The binder covered a surface made of a loop near the target's N-terminus, the strand that follows it, and parts of other strands nearby. The target was a Roadblock/LAMTOR2 domain-containing protein from Amycolatopsis, possibly just one domain of it. The binder was an antibody Fv, with its heavy chain (HC) and light chain (LC) each numbered sequentially, not by an antibody scheme. All structures and outcomes here were computed, and no experiment backs the predicted quality of any interface.

Target sequence: MNPSPWRSVRIAPARTPGGQATHVVLGLVAMGGGHLVAIRVGDGEPAHLARQGALELLASVRQVIAEQDRLDGRGSDE

Starting design: VH: QVQLVQSGAEVKKPGSSVKVSCKASGGSLSSYTTYVSWVRQAPGQGLEWMGGIFPSSGTTNYAQKFQGRVTITADESTSTAYMELSSLRSEDTAVYYCARSDSYRFPDVWGQGTTVTVSS VL: DIQMTQSPSSVSTSVGDRVTITCRASQDSGYPVAWYQQKPGKAPKLLIYDTDELESGVPSRFSGSGSGTDFTLTISTLQPEDFATYYCQQQKPGTITFGGGTKVDIK

Co-folded model of the target and the binder:
Amino acid sequence: MNPSPWRSVRIAPARTPGGQATHVVLGLVAMGGGHLVAIRVGDGEPAHLARQGALELLASVRQVIAEQDRLDGRGSDE
Amino acid sequence: QVQLVQSGAEVKKPGSSVKVSCKASGGSLSSYTTYVSWVRQAPGQGLEWMGGIFPSSGTTNYAQKFQGRVTITADESTSTAYMELSSLRSEDTAVYYCARSDSYRFPDVWGQGTTVTVSS
Amino acid sequence: DIQMTQSPSSVSTSVGDRVTITCRASQDSGYPVAWYQQKPGKAPKLLIYDTDELESGVPSRFSGSGSGTDFTLTISTLQPEDFATYYCQQQKPGTITFGGGTKVDIK
């Protein structure tokens, strides 16, 4: 009865608000005859995303980065 | 193809330090998710992970056994990682490997190894 | 840190035999296991990642499986070039832990 391990694991280094090292982890988990995208910060509880939710997260991160660049004066389209 | 090329063999006295380099050739270590591990192997013994670094961010991880004795650094601009082990003892005699992971937690490219001999 | 207990530590076997090597993690991290082959004087070579995925160029006689704390590497029909030492590796973020190794020798 052990669930299958995560697959296709990706890790990005990150920091907590206090500046301590942590990680953002992405991967796949088996669920209901298919797979869900899993995301986890550090050793916290993972969140599972359906495919469309994962695609929207990707698009949203790109938008947030674009706004970050604007606010920090890095200018787009230059 | 990316290759990891390590510095040459070292003979050291107890109490000294050694610094081993690991240079990527045919590629770089600049990807944000690239991770470089250091793994040693004493004669006739198994593989022992010492720690690693994400070269782009400088984030490091150390095995508990080596905390306080090992320092791992990287120079992203030269695609080179370094491992320094201090307070050497005879039991530190080993081959020291560097290894790269890309987005995964499993090293898939290994350096040729650097033999460090600690003798009085 | 997670400990990986690998067994057996050695096995004497013949070409054509089926070889099974096991690794047990001290706790279930949910993360996969990789397997490596090492020949004397050489760096380890990745065989299997994500528990059951063959690395490019690795023969299909190698396979991996497992979940929870129990993982296996199987060589279905041992070949002469397969005499080597094999290591498992737990891939929990922040640490890398190897098993103690299994030496596969000719009988």

The starting design served as the reference, and each trial was built on and compared with the reference of the moment.

Trial 1 combined HC Y32I and HC R105D. Tyr32, in CDR-H1, had rested on target Pro13 and hydrogen-bonded to its backbone, while Arg105, in CDR-H3, had leaned on target Ile11. The pair was predicted to be tolerated. Neither new residue kept a steady contact, and a few others faded too, suggesting that both original side chains were dispensable.

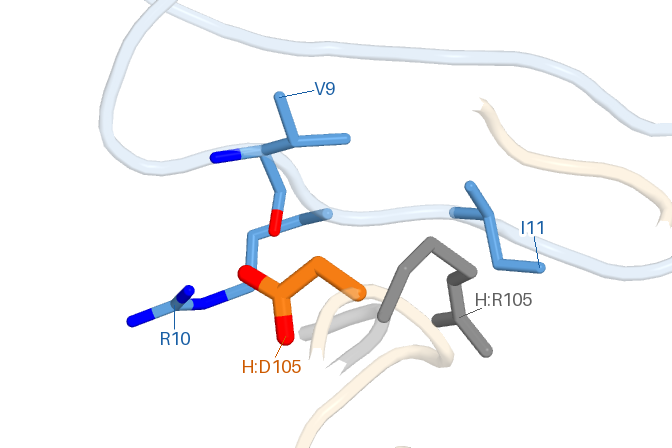
HC R105D near target Val9, Arg10 and Ile11, with the old side chain gray, the new one orange and the target's residues blue. These views use one predicted model apiece and draw its polar contacts as dashes; only those that persist from model to model count as bonds in the text.

Trial 2 made LC D52Q and LC G94I. Asp52, in CDR-L2, had formed a salt bridge with target Arg7, and Gly94, in CDR-L3, had grazed target His23. Predicted affinity decreased sharply. No reliable binding arrangement emerged. Losing the charge or crowding a branched side chain into CDR-L3 could each have been responsible.

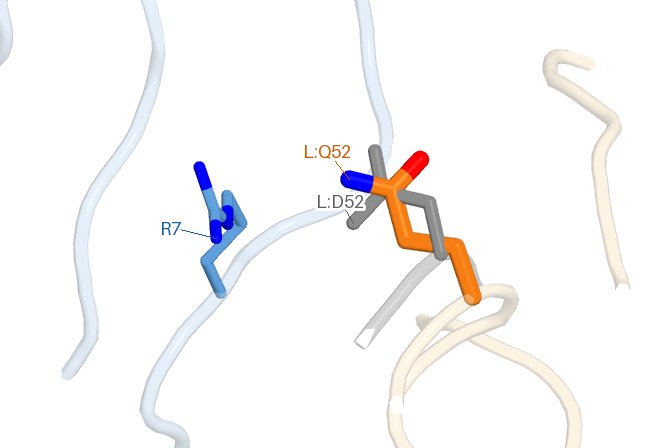
LC D52Q beside target Arg7.

In trial 3, LC E53D shortened a CDR-L2 glutamate that both lay against target Arg7 and paired with its charge. Computed binding held about level. Aspartate gave up the packing but kept the salt bridge, so charge probably mattered more than reach.

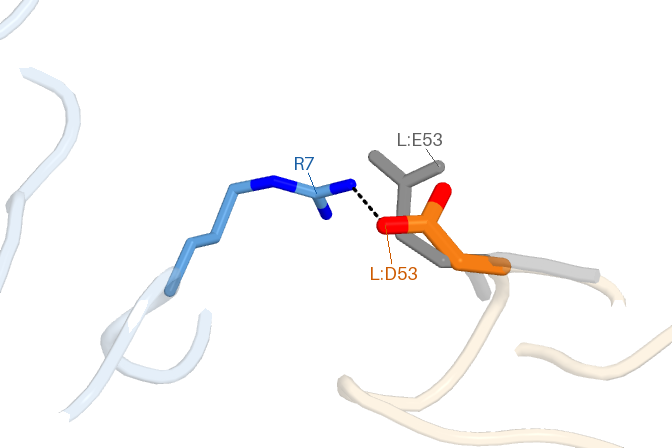
LC E53D beside target Arg7.

Trial 4 tested HC S57N, at a CDR-H2 serine that only brushed target Pro13 and Arg15. The design was predicted to bind more weakly. Its placement on the target was uncertain, so contacts offered no explanation, though there may be little room for anything larger than serine.

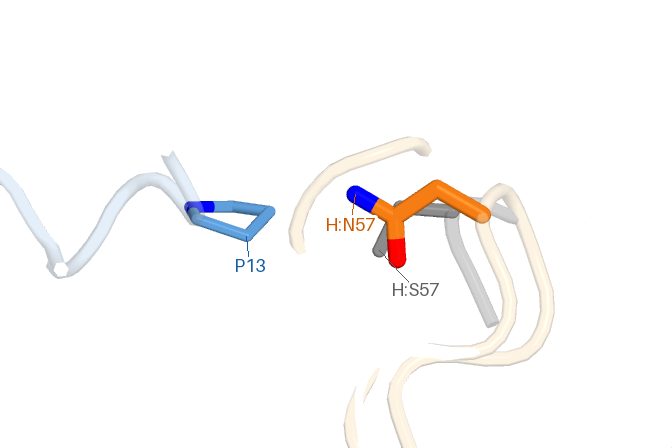
HC S57N near target Pro13.

LC P93L, in trial 5, replaced a CDR-L3 proline nestled against target Ile11, His23 and Val25. This change was computed to be unfavorable. The complex could not be modelled with confidence. Leucine is hydrophobic too, but may have been too bulky for that patch.

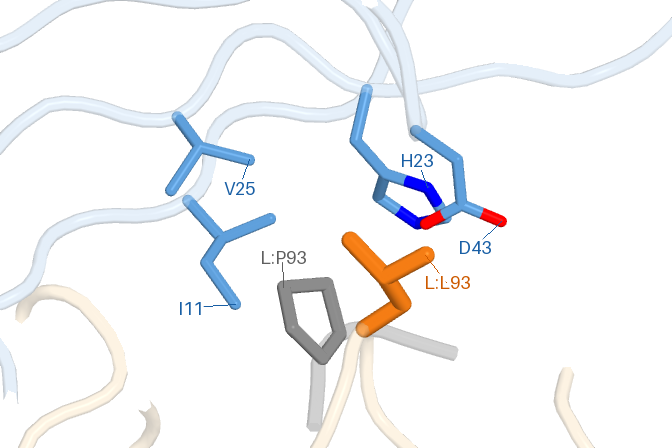
LC P93L among target Ile11, His23, Val25 and Asp43.

Trial 6 paired HC Y32F with HC F54Y. Tyr32 had its packing and hydrogen bond at target Pro13, and Phe54, in CDR-H2, touched target Pro13 and His23. Predicted affinity stayed much the same. Phe32 made no lasting contact, while Tyr54 lost His23 but remained on Pro13. Aromatic rings stack well against proline, which may be why either served at HC position 54.

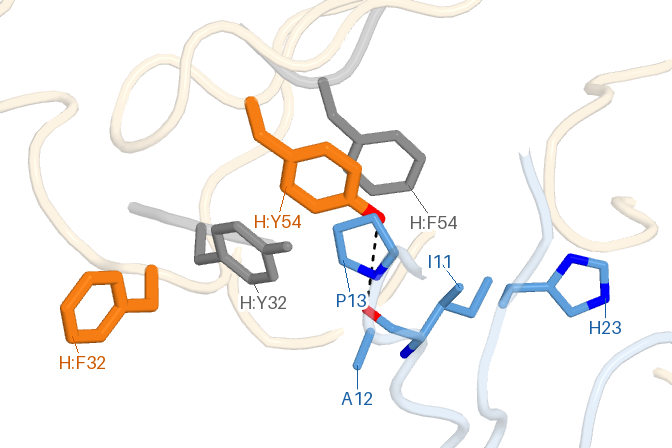
HC F54Y and HC Y32F around target Ile11, Ala12, Pro13 and His23.

Trial 7 changed HC Tyr32 alone with Y32H, again removing the ring and hydroxyl that met target Pro13. Histidine was predicted to be tolerated. It found no steady partner, and HC Thr33 slipped off target Ala12, as in the earlier trials at this position. CDR-H1 seemed to contribute little.

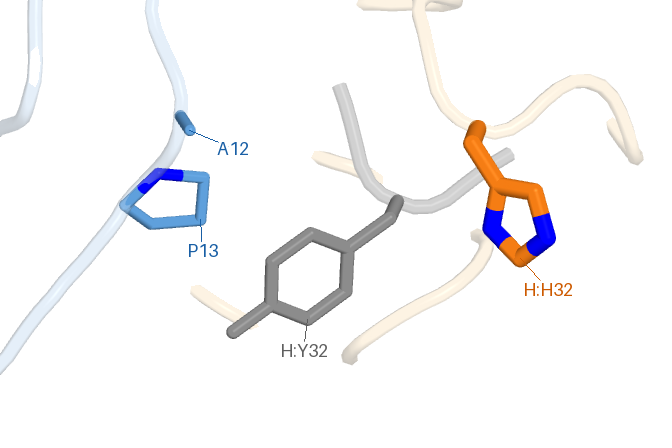
HC Y32H near target Ala12 and Pro13.

Trial 8 introduced HC N61Y in CDR-H2, where asparagine scarcely reached target His23. Computed binding went up, and this design became the reference. Tyr61 settled against target Ala21 and hydrogen-bonded to the backbone of target Thr22, probably because its length bridged a gap that asparagine could not. LC Thr51 also met target Pro5, while HC Tyr32 and Thr33 let go of the target.

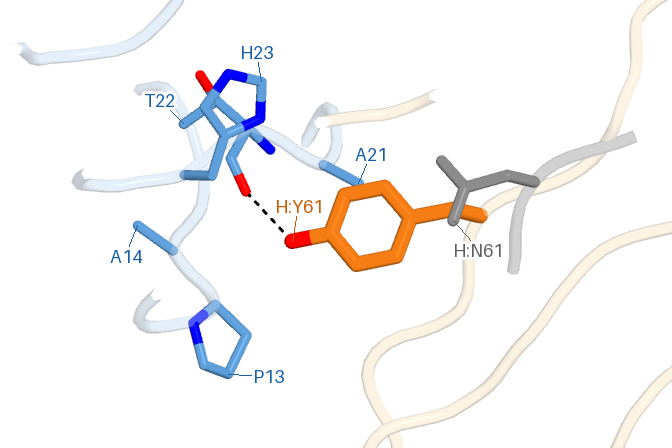
HC N61Y with target Pro13, Ala14, Ala21, Thr22 and His23.

Trial 9 brought together HC S57D and HC Y104K. Ser57 lightly touched target Pro13, and Tyr104, in CDR-H3, lay against target Arg10. The combination was predicted to be damaging. Asp57 still only skimmed Pro13, and Lys104 hardly reached target Val9, although HC Arg105 gained contacts. Trading a ring for a positive charge near an arginine was a plausible cause, but enlarging Ser57 had already been computed to be unfavorable by itself.

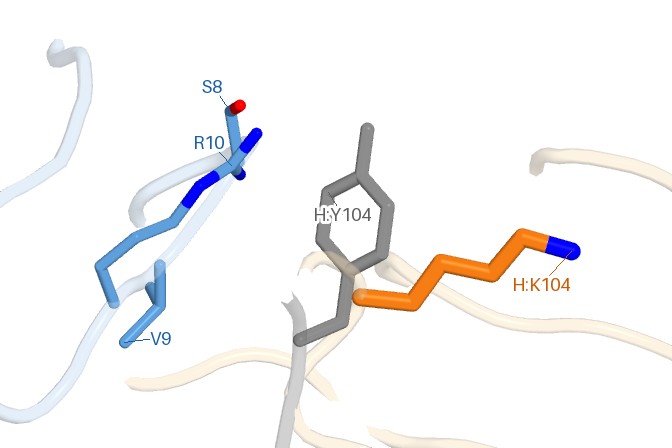
HC Y104K near target Ser8, Val9 and Arg10.

Trial 10 made LC G30E and LC K92I. Gly30, in CDR-L1, shared a backbone-to-backbone hydrogen bond with target Trp6, and Lys92, in CDR-L3, had a salt bridge to target Asp43 in this reference. The design was predicted to bind more tightly and became the new reference, retaining HC Tyr61. Glu30 kept the backbone bond and added a salt bridge to target Arg40, whereas Ile92 had no stable contact. An acid suits this arginine-rich surface, but neither change was tested alone, so neither could claim the gain.

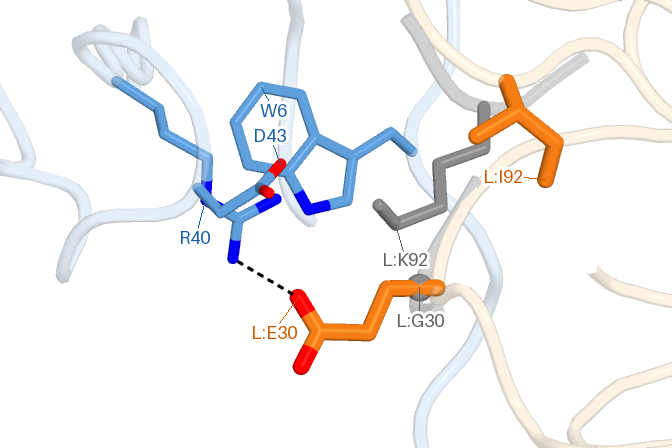
LC G30E and LC K92I with target Trp6, Arg40 and Asp43.

In trial 11, HC R105K accompanied LC P93G. Arg105 now pressed against target Arg10 despite their like charges, and Pro93 covered target Ile11, His23 and Val25. Computed binding barely moved. Lys105 made no consistent contact and Gly93 only grazed Ile11 and His23. New packing by LC Gln91 on target Ile11 and by HC Tyr61 on target Ala21 and Thr22 may have compensated. LC position 93 apparently accepted shrinking more readily than enlarging.

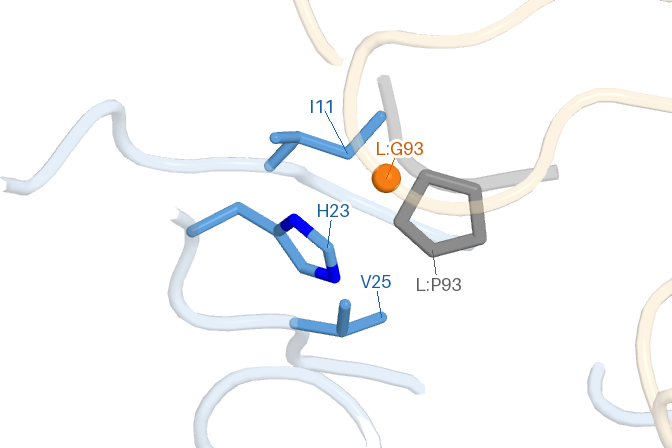
LC P93G facing target Ile11, His23 and Val25.

Trial 12 combined HC S103E and LC Y31I. Ser103, in CDR-H3, sat against target Arg10, while Tyr31, in CDR-L1, spanned target Trp6, Val9 and Val25 and hydrogen-bonded to target Arg40. Predicted affinity decreased steeply. The model gave no trustworthy placement. Isoleucine lacks both the broad ring and the hydroxyl of tyrosine, making that change a likely culprit, though glutamate may also have crowded the target strand.

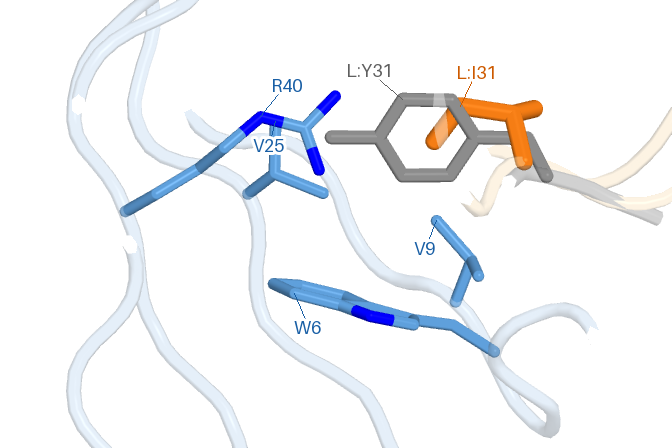
LC Y31I among target Trp6, Val9, Val25 and Arg40.

Trial 13 tried HC R105Y, removing the arginine that lay against the like charge of target Arg10. The change was predicted to be tolerated. Tyr105 rested on target Ser8 instead. With acidic, basic and aromatic replacements all accepted, this position appeared undemanding.

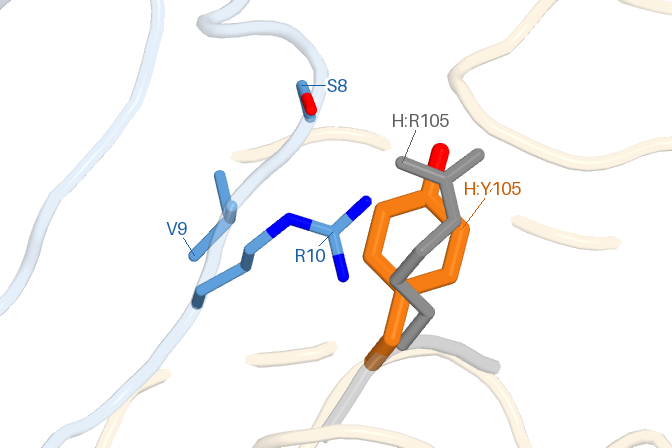
HC R105Y near target Ser8, Val9 and Arg10.

Trial 14 joined HC F54L to LC T51I. Phe54 covered target Ile11 and Pro13, and Thr51, in CDR-L2, just touched target Pro5. Together they were computed to be strongly unfavorable. Ile51 packed against Pro5 and LC Asp50 gained a hydrogen bond to target Arg7, but Leu54 held only Pro13, and HC Tyr61 lost its bond to target Thr22. Removing the aromatic ring may have loosened the grip of CDR-H2, although Ile51 could not be ruled out.

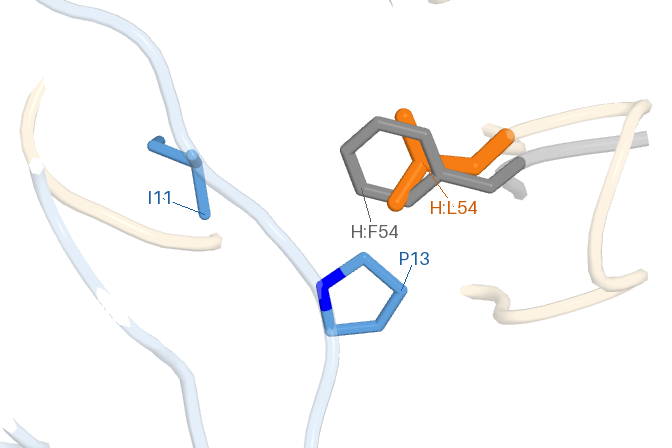
HC F54L beside target Ile11 and Pro13.

Trial 15 repeated LC E53D on the updated reference, where Glu53 still had both packing and a salt bridge with target Arg7. Predicted affinity was essentially unchanged. Aspartate again kept only the salt bridge, supporting the idea that either acid would do.

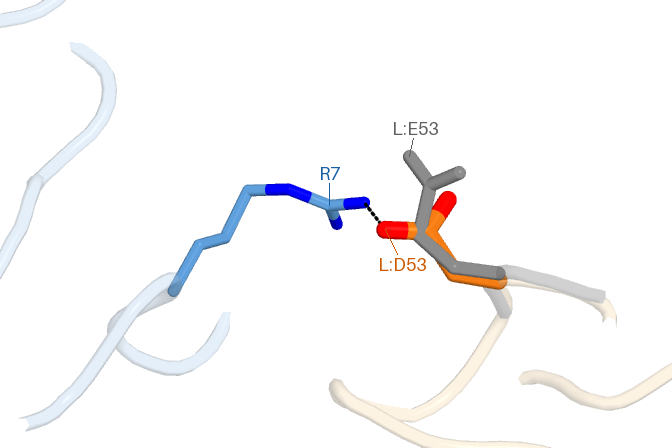
LC E53D next to target Arg7.

Trial 16 made LC G94P, at a glycine in faint contact with target Ile11 and His23. Proline was predicted to be advantageous, and the design became the reference. Pro94 took over from LC Pro93 in packing against His23. HC Tyr61 also reached His23 and HC Tyr104 engaged target Val9 and Arg10, while LC Glu30 lost its salt bridge. The compact ring probably added surface and stiffened the loop in a way that isoleucine, tried earlier alongside LC D52Q, could not.

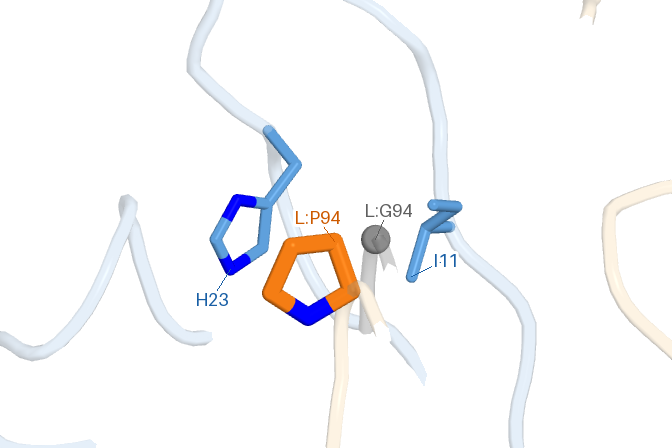
LC G94P beside target Ile11 and His23.

That design was the best overall, carrying HC N61Y with LC G30E, K92I and G94P. Its interface was modelled with confidence, and it was predicted to bind far more tightly than the starting design.

Final design: VH: QVQLVQSGAEVKKPGSSVKVSCKASGGSLSSYTTYVSWVRQAPGQGLEWMGGIFPSSGTTYYAQKFQGRVTITADESTSTAYMELSSLRSEDTAVYYCARSDSYRFPDVWGQGTTVTVSS VL: DIQMTQSPSSVSTSVGDRVTITCRASQDSEYPVAWYQQKPGKAPKLLIYDTDELESGVPSRFSGSGSGTDFTLTISTLQPEDFATYYCQQQIPPTITFGGGTKVDIK

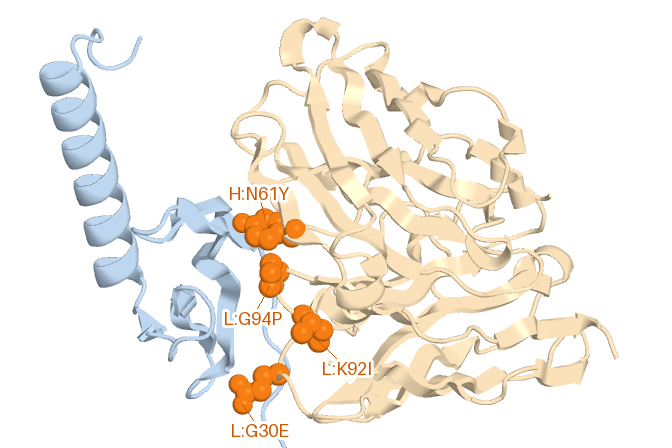
The whole final complex, with the target pale blue, the binder pale orange and the side chains that differ from the start as orange spheres.

Against this target, the predictions favored aromatic and compact hydrophobic side chains on the strands, with acids facing the loop's Arg7. The best design placed LC Tyr31 across target Trp6 and Val9, an aromatic ring at HC 54 on target Pro13, and HC Tyr104 along target Val9 to Ile11, though these were only varied alongside other changes. The clearest gains came from HC Tyr61, reaching the backbone of target Thr22, and LC Pro94 against target His23. Target Arg7 was met by LC Asp50, Asp52 and either acid at LC 53. LC Glu30 and Ile92 were favored as a pair, although the Glu30 salt bridge did not persist. HC 32 and HC 105 allowed considerable freedom. The predictions argued against enlarging HC Ser57 or LC Pro93 and, less certainly, against removing those aromatic rings, neutralizing LC Asp52, enlarging HC Ser103, or placing isoleucine at LC 51 or LC 94.